Engineer: The target is a DUF7793 domain-containing protein from Flavobacteriales, possibly just one domain of it: MTELENEFIRFWVVDGILYSEFKCEVNIDLDMIQKIIEARHTISNNTNQYWVYDVKKVKAFPKECRDYVDIYGQDFLYGCAAIIDSHIQKFLFNTFLKLKKSKVPFQAFTNKEKAVEWLVEIKEKNDQA

The starting binder is an antibody Fv: VH: QVQLQESGPGLVKPSETLSLTCTVSGFSVSIYAVHWVRQAPGKGLEWLGVIYIGANTNYNTPFTSRLTISVDTSKNQFSLKLSSVTAADTAVYYCARQEVAVLGHWGQGTLVTVSS VL: EIVLTQSPDFQSVTPKEKVTITCRASQSIDTKLHWYQQKPDQSPKLLIIHASFLESGIPSRFSGSGSGTDFTLTINSLEAEDAATYYCQQSYTQRQTFGQGTKLEIK

Backbone model:
Amino acid sequence: MTELENEFIRFWVVDGILYSEFKCEVNIDLDMIQKIIEARHTISNNTNQYWVYDVKKVKAFPKECRDYVDIYGQDFLYGCAAIIDSHIQKFLFNTFLKLKKSKVPFQAFTNKEKAVEWLVEIKEKNDQA
Amino acid sequence: QVQLQESGPGLVKPSETLSLTCTVSGFSVSIYAVHWVRQAPGKGLEWLGVIYIGANTNYNTPFTSRLTISVDTSKNQFSLKLSSVTAADTAVYYCARQEVAVLGHWGQGTLVTVSS
Amino acid sequence: EIVLTQSPDFQSVTPKEKVTITCRASQSIDTKLHWYQQKPDQSPKLLIIHASFLESGIPSRFSGSGSGTDFTLTINSLEAEDAATYYCQQSYTQRQTFGQGTKLEIK
């Protein structure tokens, strides 16, 4: 399976990289996060992924949801690059990144090409270990 | 409310095919993976396999030649077929929904006895 | 294949005691180790996720710890209702595996 969507988000795979983007502007809540996580695990067949996560349409990411993602949203990932384009998104994701306890590499980018380069660097490091 | 329920014949003859159905409610079969796990009397849990959306499957190695897991989305049903059964296949069979990376909701299980 | 080895296989326990069950993985699985409880004639029940996070509705006397290859489930003050078989399970790989189980009985 190389493409999957639910009511909130679409996922697809290109050249061994998992991509996603929201279908519309969203305020994240727990129900949405749970469904997004299950969709991501489904398209990956429980295999570890290098993930480019476009969050430009996210308008709210409450603490309860950030805490849930830190505990339950980090399975099957080698690394995640979040794509942002606004001061609001930068604040939301910097707060998450500052407080997360998961050791999964996670970084925010405004440039998709730089995000892919960063994930490729992680992949090369993982392949050499 | 999430529910899973296994059903099928309680008795299967050796060399025949064991067929079970898992009927689900309270969630979308198009998003959640479902696993099958069995337990022989007095023994531990044995993972059999998983089915994902799009009917992609992954089976435990000893079962790859005998096991078929499938889904019928129109009926909200998952199915398991195990061919060429022997007495060693006597067990309680469970279906379970994957939640995050764990099996959070289980059916009640159904005993299948393989006996002539 | 990742093998999970539990210890002990069986333990006879007295109410109010602290009970410790271990699970050792044949290779590092980070924190992708989960614990289930199964009472006689019942389906398994999820207790702990990712080595240490207690599932909702599970009594606080249960706790878990560990990472890498060595994991522990602790019952701080055993109650009679905790007599059950306990299984660890790894989700590090697609082909998941269970430990062989640890049976606790009330003495």
């Amino acid at each position: 399976m190389t493409e999957l969507e639910n009511e909130f988000i679409r996922f697809w795979v290109v050249d061994g990289i998992l991509y996603s983007e929201f279908k519309c502007e969203v305020n994240i809540d727990l129900d949405m996060i749970q469904k997004i996580i299950e969709a991501r695990h489904t398209i990956s067949n429980n295999t570890n992924q290098y993930w480019v996560y476009d969050v430009k349409k996210v308008k709210a990411f409450p603490k309860e949801c950030r805490d849930y993602v830190d505990i339950y949203g980090q399975d099957f990932l080698y690394g995640c690059a979040a794509i942002i384009d606004s001061h609001i998104q930068k604040f939301l994701f910097n707060t998450f990144l500052k407080l997360k306890k998961s050791k999964v590499p996670f970084q925010a980018f405004t440039n998709k090409e730089k995000a892919v380069e960063w994930l490729v660097e992680i992949k090369e490091k993982n392949d050499q270990a | 409310q999430v529910q899973l329920q296994e059903s099928g014949p309680g008795l299967v003859k050796p060399s025949e095919t064991l067929s079970l159905t898992c009927t689900v409610s309270g969630f979308s079969v198009s998003i959640y993976a479902v696993h099958w796990v069995r337990q022989a009397p007095g023994k531990g849990l044995e993972w059999l396999g998983v089915i994902y959306i799009g009917a992609n499957t992954n089976y435990n190695t000893p079962f790859t030649s005998r096991l078929t897991i499938s889904v019928d989305t129109s009926k909200n049903q998952f199915s398991l077929k195990l061919s060429s059964v022997t007495a060693a296949d006597t067990a309680v069979y469970y279906c379970a929904r994957q939640e995050v990376a764990v099996l959070g909701h289980w059916g009640q299980g159904t005993l299948v006895t393989v006996s002539s | 294949e990742i093998v999970l080895t539990q210890s002990p296989d069986f333990q006879s326990v007295t109410p109010k005691e602290k009970v410790t069950i271990t699970c050792r993985a044949s290779q590092s699985i980070d924190t992708k180790l989960h614990w289930y409880q199964q009472k006689p004639d019942q389906s398994p029940k999820l207790l702990i996720i990712h080595a240490s996070f207690l599932e909702s509705g599970i009594p606080s006397r249960f706790s878990g710890s560990g990472s890498g290859t060595d994991f522990t489930l602790t019952i701080n003050s055993l109650e009679a209702e905790d007599a059950a078989t306990y299984y660890c399970q790894q989700s590090y790989t697609q082909r998941q595996t269970f430990g062989q189980g640890t049976k606790l009985e009330i003495k």

How does it sit?

Analyst: Every structure and outcome here is computed, with no lab measurement. Binder residues are marked HC or LC for heavy or light chain, unmarked residues are the target's, and numbering is sequential along each chain.

HC Tyr52, HC Gln98 and LC Gln94 hydrogen-bond to the target's Asn45–Asn46 loop. The backbones of HC Ile31 and HC Val100 bond to the helix carrying Glu38, His41 and Thr42. The light chain also covers Ile71, Tyr72 and Asp75.

Engineer: Is this binder improved by HC Gln98Ala with LC Gln94Asn?

Analyst: It appears not; predicted binding worsens greatly. HC Gln98 in CDR-H3 bonds to Asn46, and LC Gln94 in CDR-L3 reaches the Asn45 backbone. The variant can't be placed reliably, but alanine lacks the amide and asparagine is shorter, so both bonds may suffer.

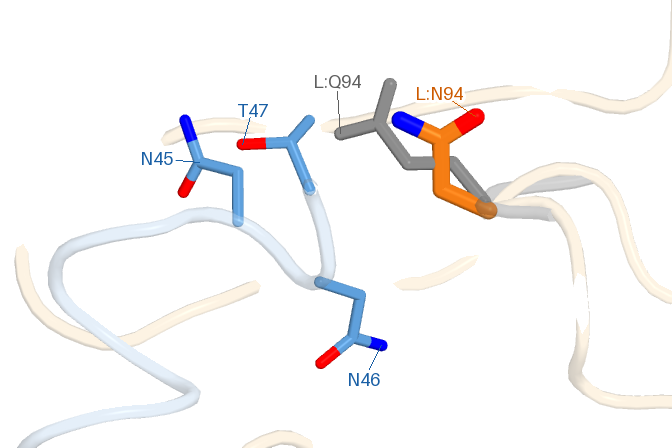
LC Gln94Asn is overlaid on the earlier pose, with the old side chain gray, the new one orange, and target Asn45, Asn46 and Thr47 blue. Here and below, any dashes link polar atoms that lie close in one sampled model; the text follows the consensus of the predictions, so the two can differ.

Engineer: Does HC Ile31Leu with HC Asn56His bind better or worse than the parent sequence?

Analyst: Much worse, by prediction. HC Ile31 in CDR-H1 bonds to Thr42 through its backbone, while HC Asn56 in CDR-H2 only grazes Met1 and Asn45. Leucine could keep that bond, and the new pose is uncertain, so the contacts don't explain the drop.

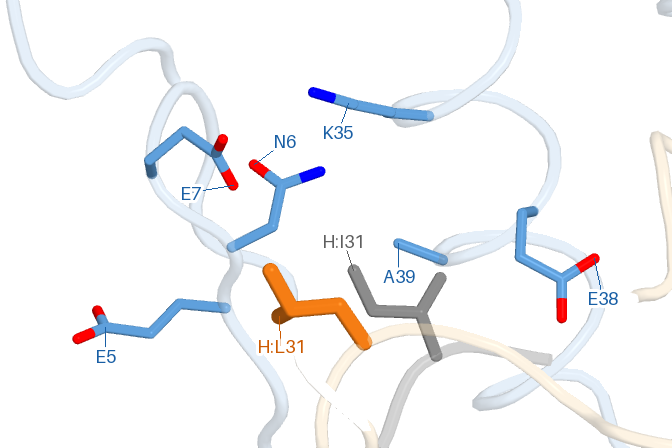
HC Ile31Leu is shown near target Glu5, Asn6, Lys35 and Glu38.

Engineer: How does binding shift, if at all, with HC Val29Pro?

Analyst: It is predicted to shift downward. This CDR-H1 valine has no lasting target contact, and the variant has no dependable pose. Proline restricts the backbone and may distort the loop.

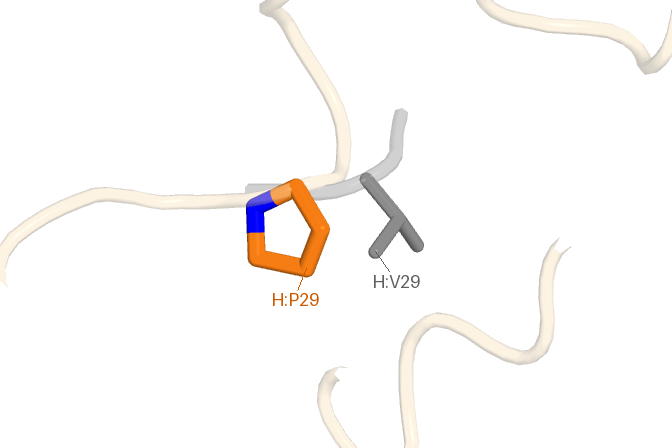
HC Val29Pro is shown with no target residue close enough to draw.

Engineer: Does HC Val100Ile with LC Ile49Lys enhance binding?

Analyst: No, it sharply reduces predicted binding. HC Val100 in CDR-H3 nestles against His41 and Tyr72, and framework LC Ile49 also meets Tyr72. The new arrangement is unclear, but extra bulk or charge around that ring could be responsible.

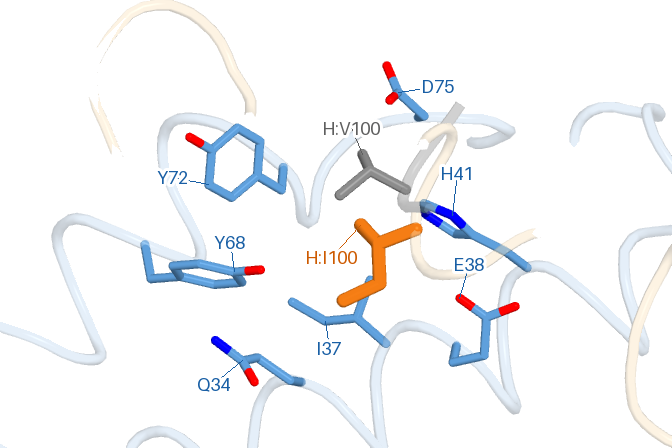
HC Val100Ile is shown among target Glu38, His41, Tyr68 and Tyr72.

Engineer: Are HC Ile31Trp, HC Tyr32Phe and LC Lys32His together expected to enhance or reduce affinity?

Analyst: They are expected to reduce it greatly. In the parent sequence, HC Ile31 bonds to Thr42, HC Tyr32 rests on Glu38, and LC Lys32 in CDR-L1 forms a salt bridge with Asp75. The swaps add bulk and remove a hydroxyl and most of a positive charge. Without a trustworthy pose, I can't say which matters.

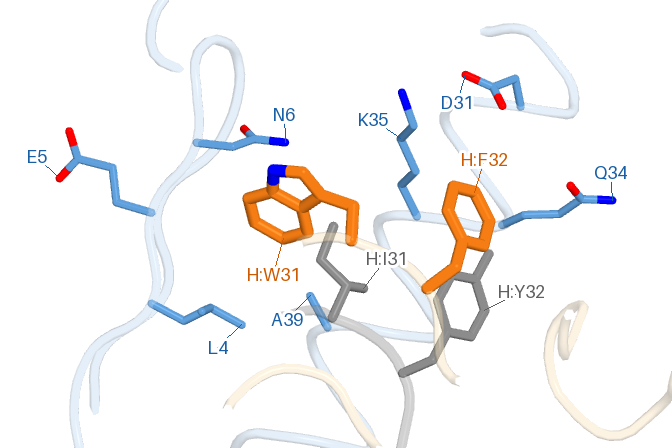
HC Ile31Trp and HC Tyr32Phe are shown near target Leu4, Asn6, Gln34 and Lys35.

Engineer: Is the binder improved by HC Glu99Leu, LC His50Phe and LC Phe53His?

Analyst: It appears not; modelled binding falls steeply. HC Glu99 only brushes Glu38. In CDR-L2, LC His50 bonds to Asp75 and the Ile71 backbone, while LC Phe53 lies against Ile71. No clear pose emerges, but phenylalanine cannot make histidine's hydrogen bonds, which may contribute.

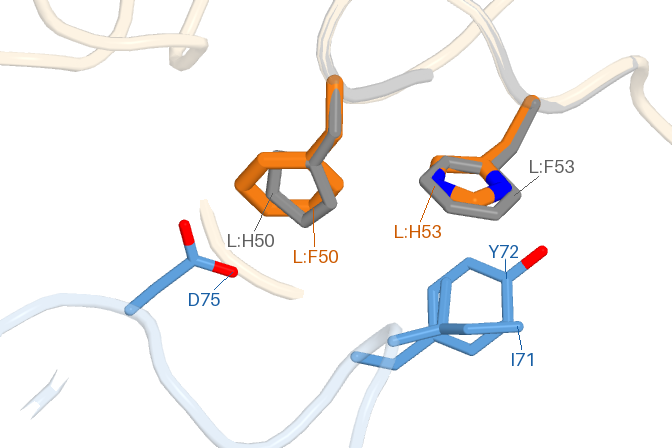
LC His50Phe and LC Phe53His are overlaid on the earlier pose beside target Ile71, Tyr72 and Asp75.

Engineer: I'm deciding whether to order HC Ile31His with HC Ile53Phe. Better or worse?

Analyst: Better; predicted binding improves, and this becomes the parent sequence. HC His31 keeps the Thr42 bond, meets Leu4 and Asn6, and bonds to the Glu5 backbone. In CDR-H2, HC Ile53 touches Met1 and Thr42, whereas phenylalanine spans Thr2, Leu4, Thr42 and Ile43. Both rings seem to extend the interface onto the target's N-terminal strand, though their contributions can't be separated.

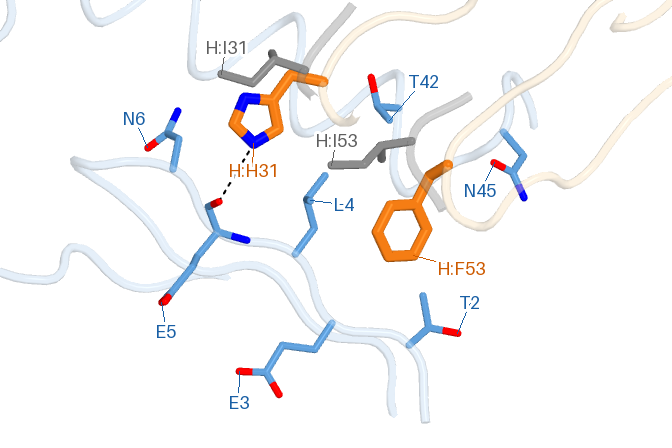
HC Ile31His and HC Ile53Phe are shown with target Thr2, Leu4, Glu5, Asn6 and Thr42.

Engineer: How does binding shift with LC His50Lys and LC Gln94Asn?

Analyst: Downward, in the prediction, with the pose unresolved. Lysine might pair with Asp75 yet miss histidine's second bond, to the Ile71 backbone. Asparagine may again fall short of Asn45.

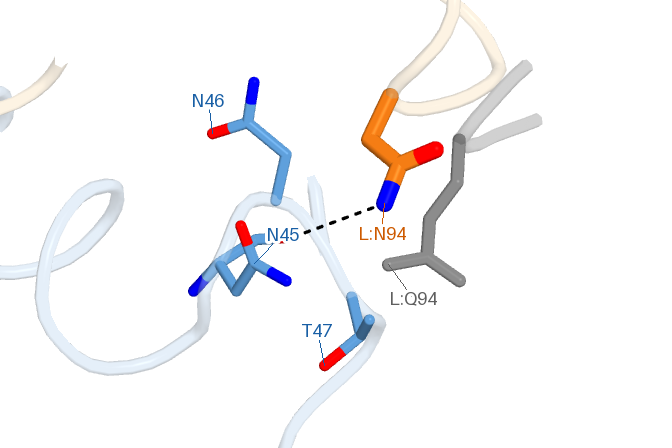
LC Gln94Asn is shown beside target Asn45, Asn46 and Thr47.

Engineer: Does LC Ile49Asn with LC Ser91Pro enhance binding?

Analyst: No, predicted binding is about the same, so neither swap is kept. LC Asn49 preserves the Tyr72 contact and adds a hydrogen bond to it. LC Ser91 skims Asp75 and Phe76, and proline skims only Phe76. Elsewhere, HC His31 trades its Thr42 bond for one to Glu7, and LC Lys32 loses its salt bridge. Gains and losses may cancel.

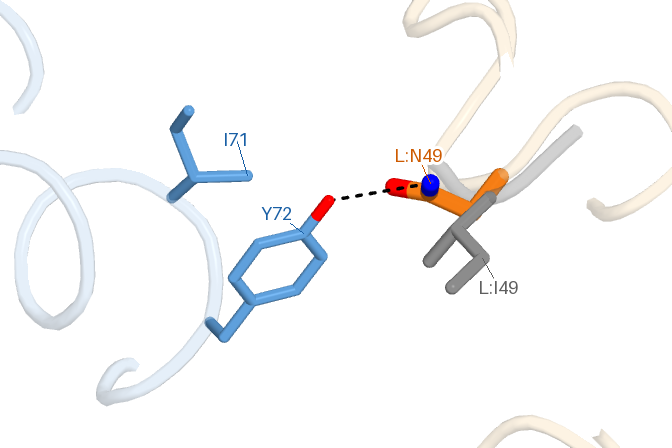
LC Ile49Asn is shown with target Ile71 and Tyr72.

Engineer: Is HC Tyr52His expected to be affinity-enhancing or affinity-reducing?

Analyst: It is expected to be strongly enhancing, and it carries forward. This CDR-H2 tyrosine lies against Asn45 and Asn46 and bonds to the latter. Histidine keeps that bond, adds one to Thr42 and reaches His41. LC Lys32 and LC Tyr92 gain bonds to Gln74 and Asn48 respectively, while HC His31 and HC Phe53 loosen from Thr42. In this background, the smaller polar ring may let the binder settle differently.

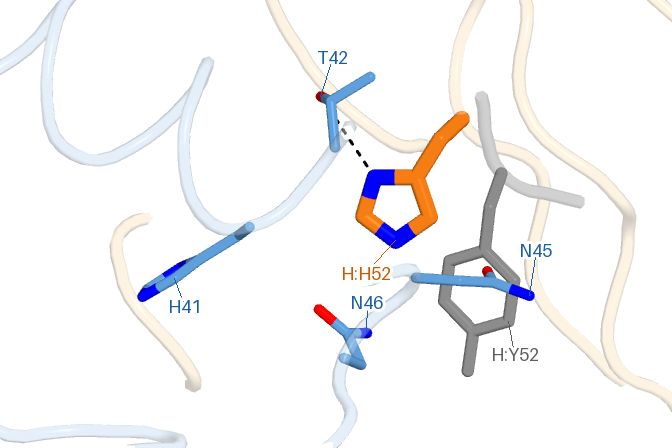
HC Tyr52His is shown with target His41, Thr42, Asn45 and Asn46.

Engineer: Is the binder improved by HC Phe53Ser with LC Phe53Val?

Analyst: It appears not; predicted binding hardly changes, and the parent sequence stays. HC Phe53 now only grazes Met1 and Thr42, so serine, which still brushes Thr42, probably gives up little. LC Val53 keeps the nonpolar contact with Ile71. Elsewhere, LC His50 gains contact with Tyr72 and HC His52 loses its Asn46 bond.

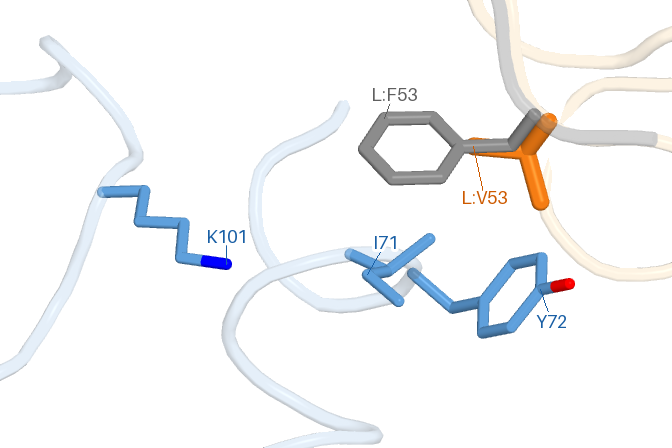
LC Phe53Val is shown near target Ile71, Tyr72 and Lys101.

Engineer: Would HC Asn56Asp with LC Gln96Trp bind better or worse?

Analyst: Better, as modelled, and both are kept. HC Asn56 skims Asn45, whereas aspartate bonds to it through its own backbone, which needs no charge. In CDR-L3, LC Trp96 touches Asn46 and Phe76 as lightly as glutamine does, and LC Tyr92 loses its Asn48 bond. These contacts don't clearly explain the gain.

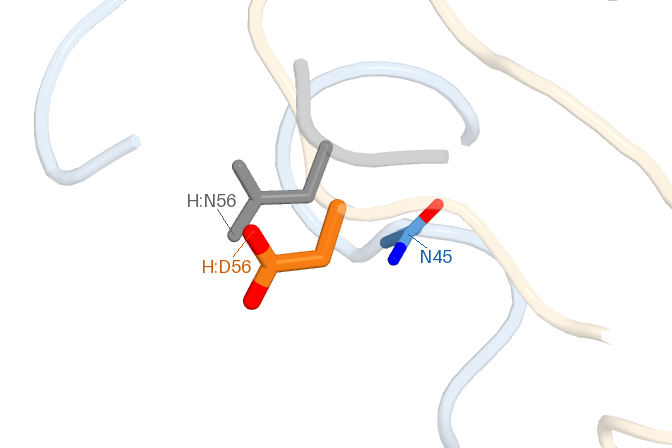
HC Asn56Asp is shown beside target Asn45.

Engineer: How does binding shift with HC His52Tyr, HC Asp56Asn and HC Val102Ala?

Analyst: Predicted binding shifts upward, and all three carry forward. HC Tyr52 gives up histidine's His41 contact, keeps the Asn46 bond and adds one to the Asn45 backbone. HC Asn56 rests against Asn45 and bonds to it, and HC His31 regains the N-terminal strand. Neither valine nor alanine at HC 102 in CDR-H3 contacts the target steadily, so any effect there is probably indirect. Two swaps undo earlier ones, so those preferences may depend on the surrounding sequence, but this round isolates none.

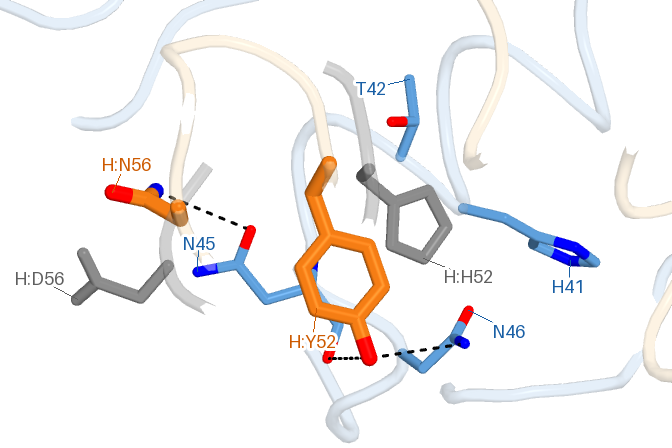
HC His52Tyr and HC Asp56Asn are shown with target His41, Thr42, Asn45 and Asn46.

Engineer: Do HC Glu99Leu, HC Ala101Lys and LC Phe53Met enhance binding?

Analyst: No, they greatly reduce computed binding. HC Glu99 brushes Glu38, HC Ala101 sits against Phe76, and LC Phe53 covers Ile71 and Tyr72. The variant's placement is doubtful, but a long, charged lysine may not fit where alanine does. HC Glu99Leu also features in an earlier steep drop, so it remains a suspect.

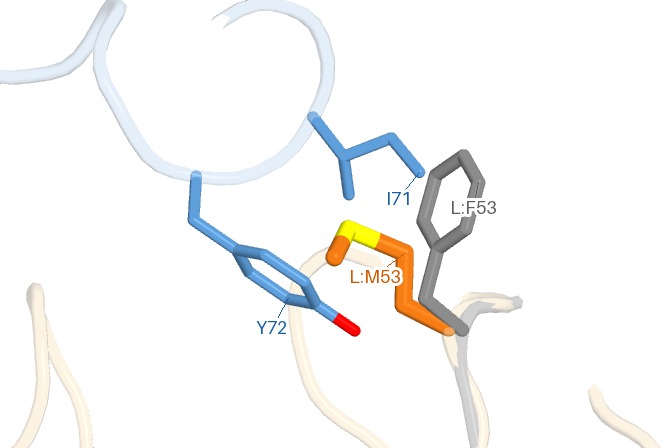
LC Phe53Met is overlaid on the earlier pose beside target Ile71 and Tyr72.

Engineer: Is HC His31Met with LC His50Met expected to raise or lower affinity?

Analyst: It is expected to lower it sharply. HC His31 bonds to the Glu5 backbone, and LC His50 to Ile71 and Asp75. The new contacts are uncertain, but methionine's side chain cannot donate those hydrogen bonds, a plausible cost at either site.

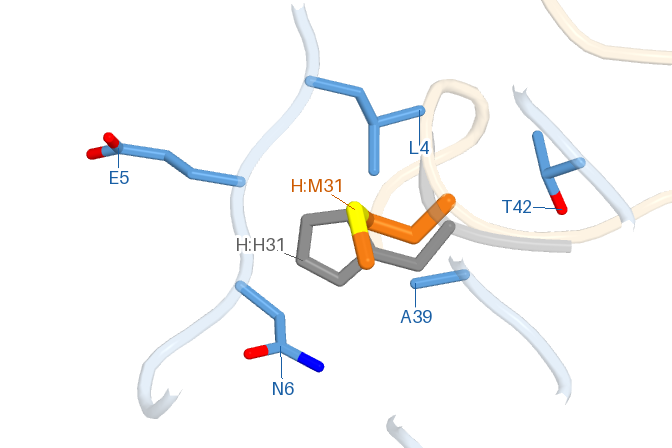
HC His31Met is shown near target Leu4, Glu5, Asn6 and Thr42.

Engineer: Is the binder improved by HC His35Thr, HC Val100Phe and LC Lys32Gly?

Analyst: It appears not; predicted binding is far worse, with no settled pose. HC His35 in CDR-H1 only skims Asn46. Phenylalanine at HC 100 may push the backbone away from its bonds to Glu38 and His41, and glycine cannot form the Asp75 salt bridge.

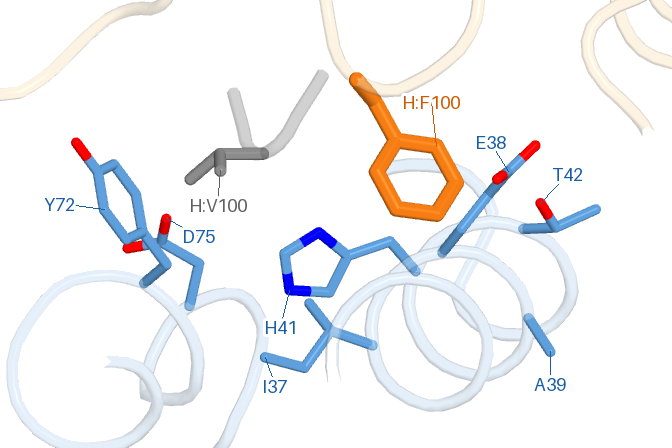
HC Val100Phe is shown among target Glu38, His41, Tyr72 and Asp75.

Engineer: Which design comes out best overall?

Analyst: The one carrying HC Ile31His, HC Ile53Phe, HC Val102Ala and LC Gln96Trp. It has a confidently modelled interface and is predicted to bind far better than the start. Its sequence is: VH: QVQLQESGPGLVKPSETLSLTCTVSGFSVSHYAVHWVRQAPGKGLEWLGVIYFGANTNYNTPFTSRLTISVDTSKNQFSLKLSSVTAADTAVYYCARQEVAALGHWGQGTLVTVSS VL: EIVLTQSPDFQSVTPKEKVTITCRASQSIDTKLHWYQQKPDQSPKLLIIHASFLESGIPSRFSGSGSGTDFTLTINSLEAEDAATYYCQQSYTQRWTFGQGTKLEIK

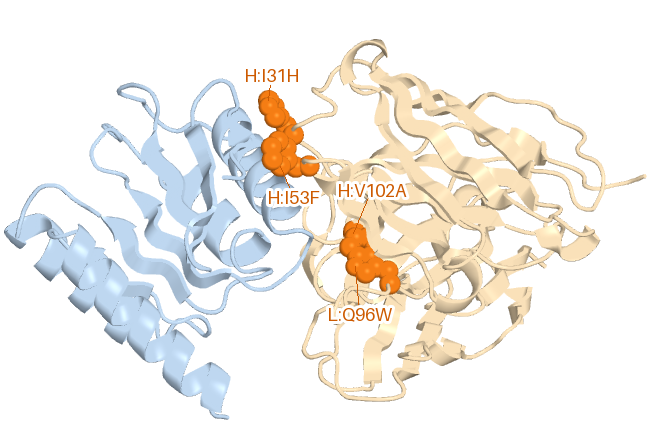
The whole complex shows the target in pale blue, the binder in pale orange, and side chains that differ from the start as orange spheres.

Engineer: So what does this target want from a binder?

Analyst: The predictions favor coverage of three patches. Along the N-terminal strand, they favor a hydrogen-bonding histidine at HC 31 together with phenylalanine at HC 53, though serine is tolerated there in one background.

At Asn45 and Asn46, they favor polar side chains with enough reach: glutamines at HC 98 and LC 94, asparagine or aspartate at HC 56, and tyrosine or histidine at HC 52, depending on context.

Across the helices and neighboring Asp75 and Phe76, they favor compact HC Val100 and HC Ala101, the two hydrogen bonds of LC His50, and a nonpolar group at LC 53. HC Tyr32 covers Glu38 and LC Lys32 pairs with Asp75, although one variant loses that bridge at no net predicted cost.

They disfavor proline at HC 29, and variants that enlarge the CDR-H3 tip, shorten those glutamines, or put nonpolar residues in place of HC His31 or LC His50. Only the proline is tried alone, so the other warnings are inferences from combined swaps.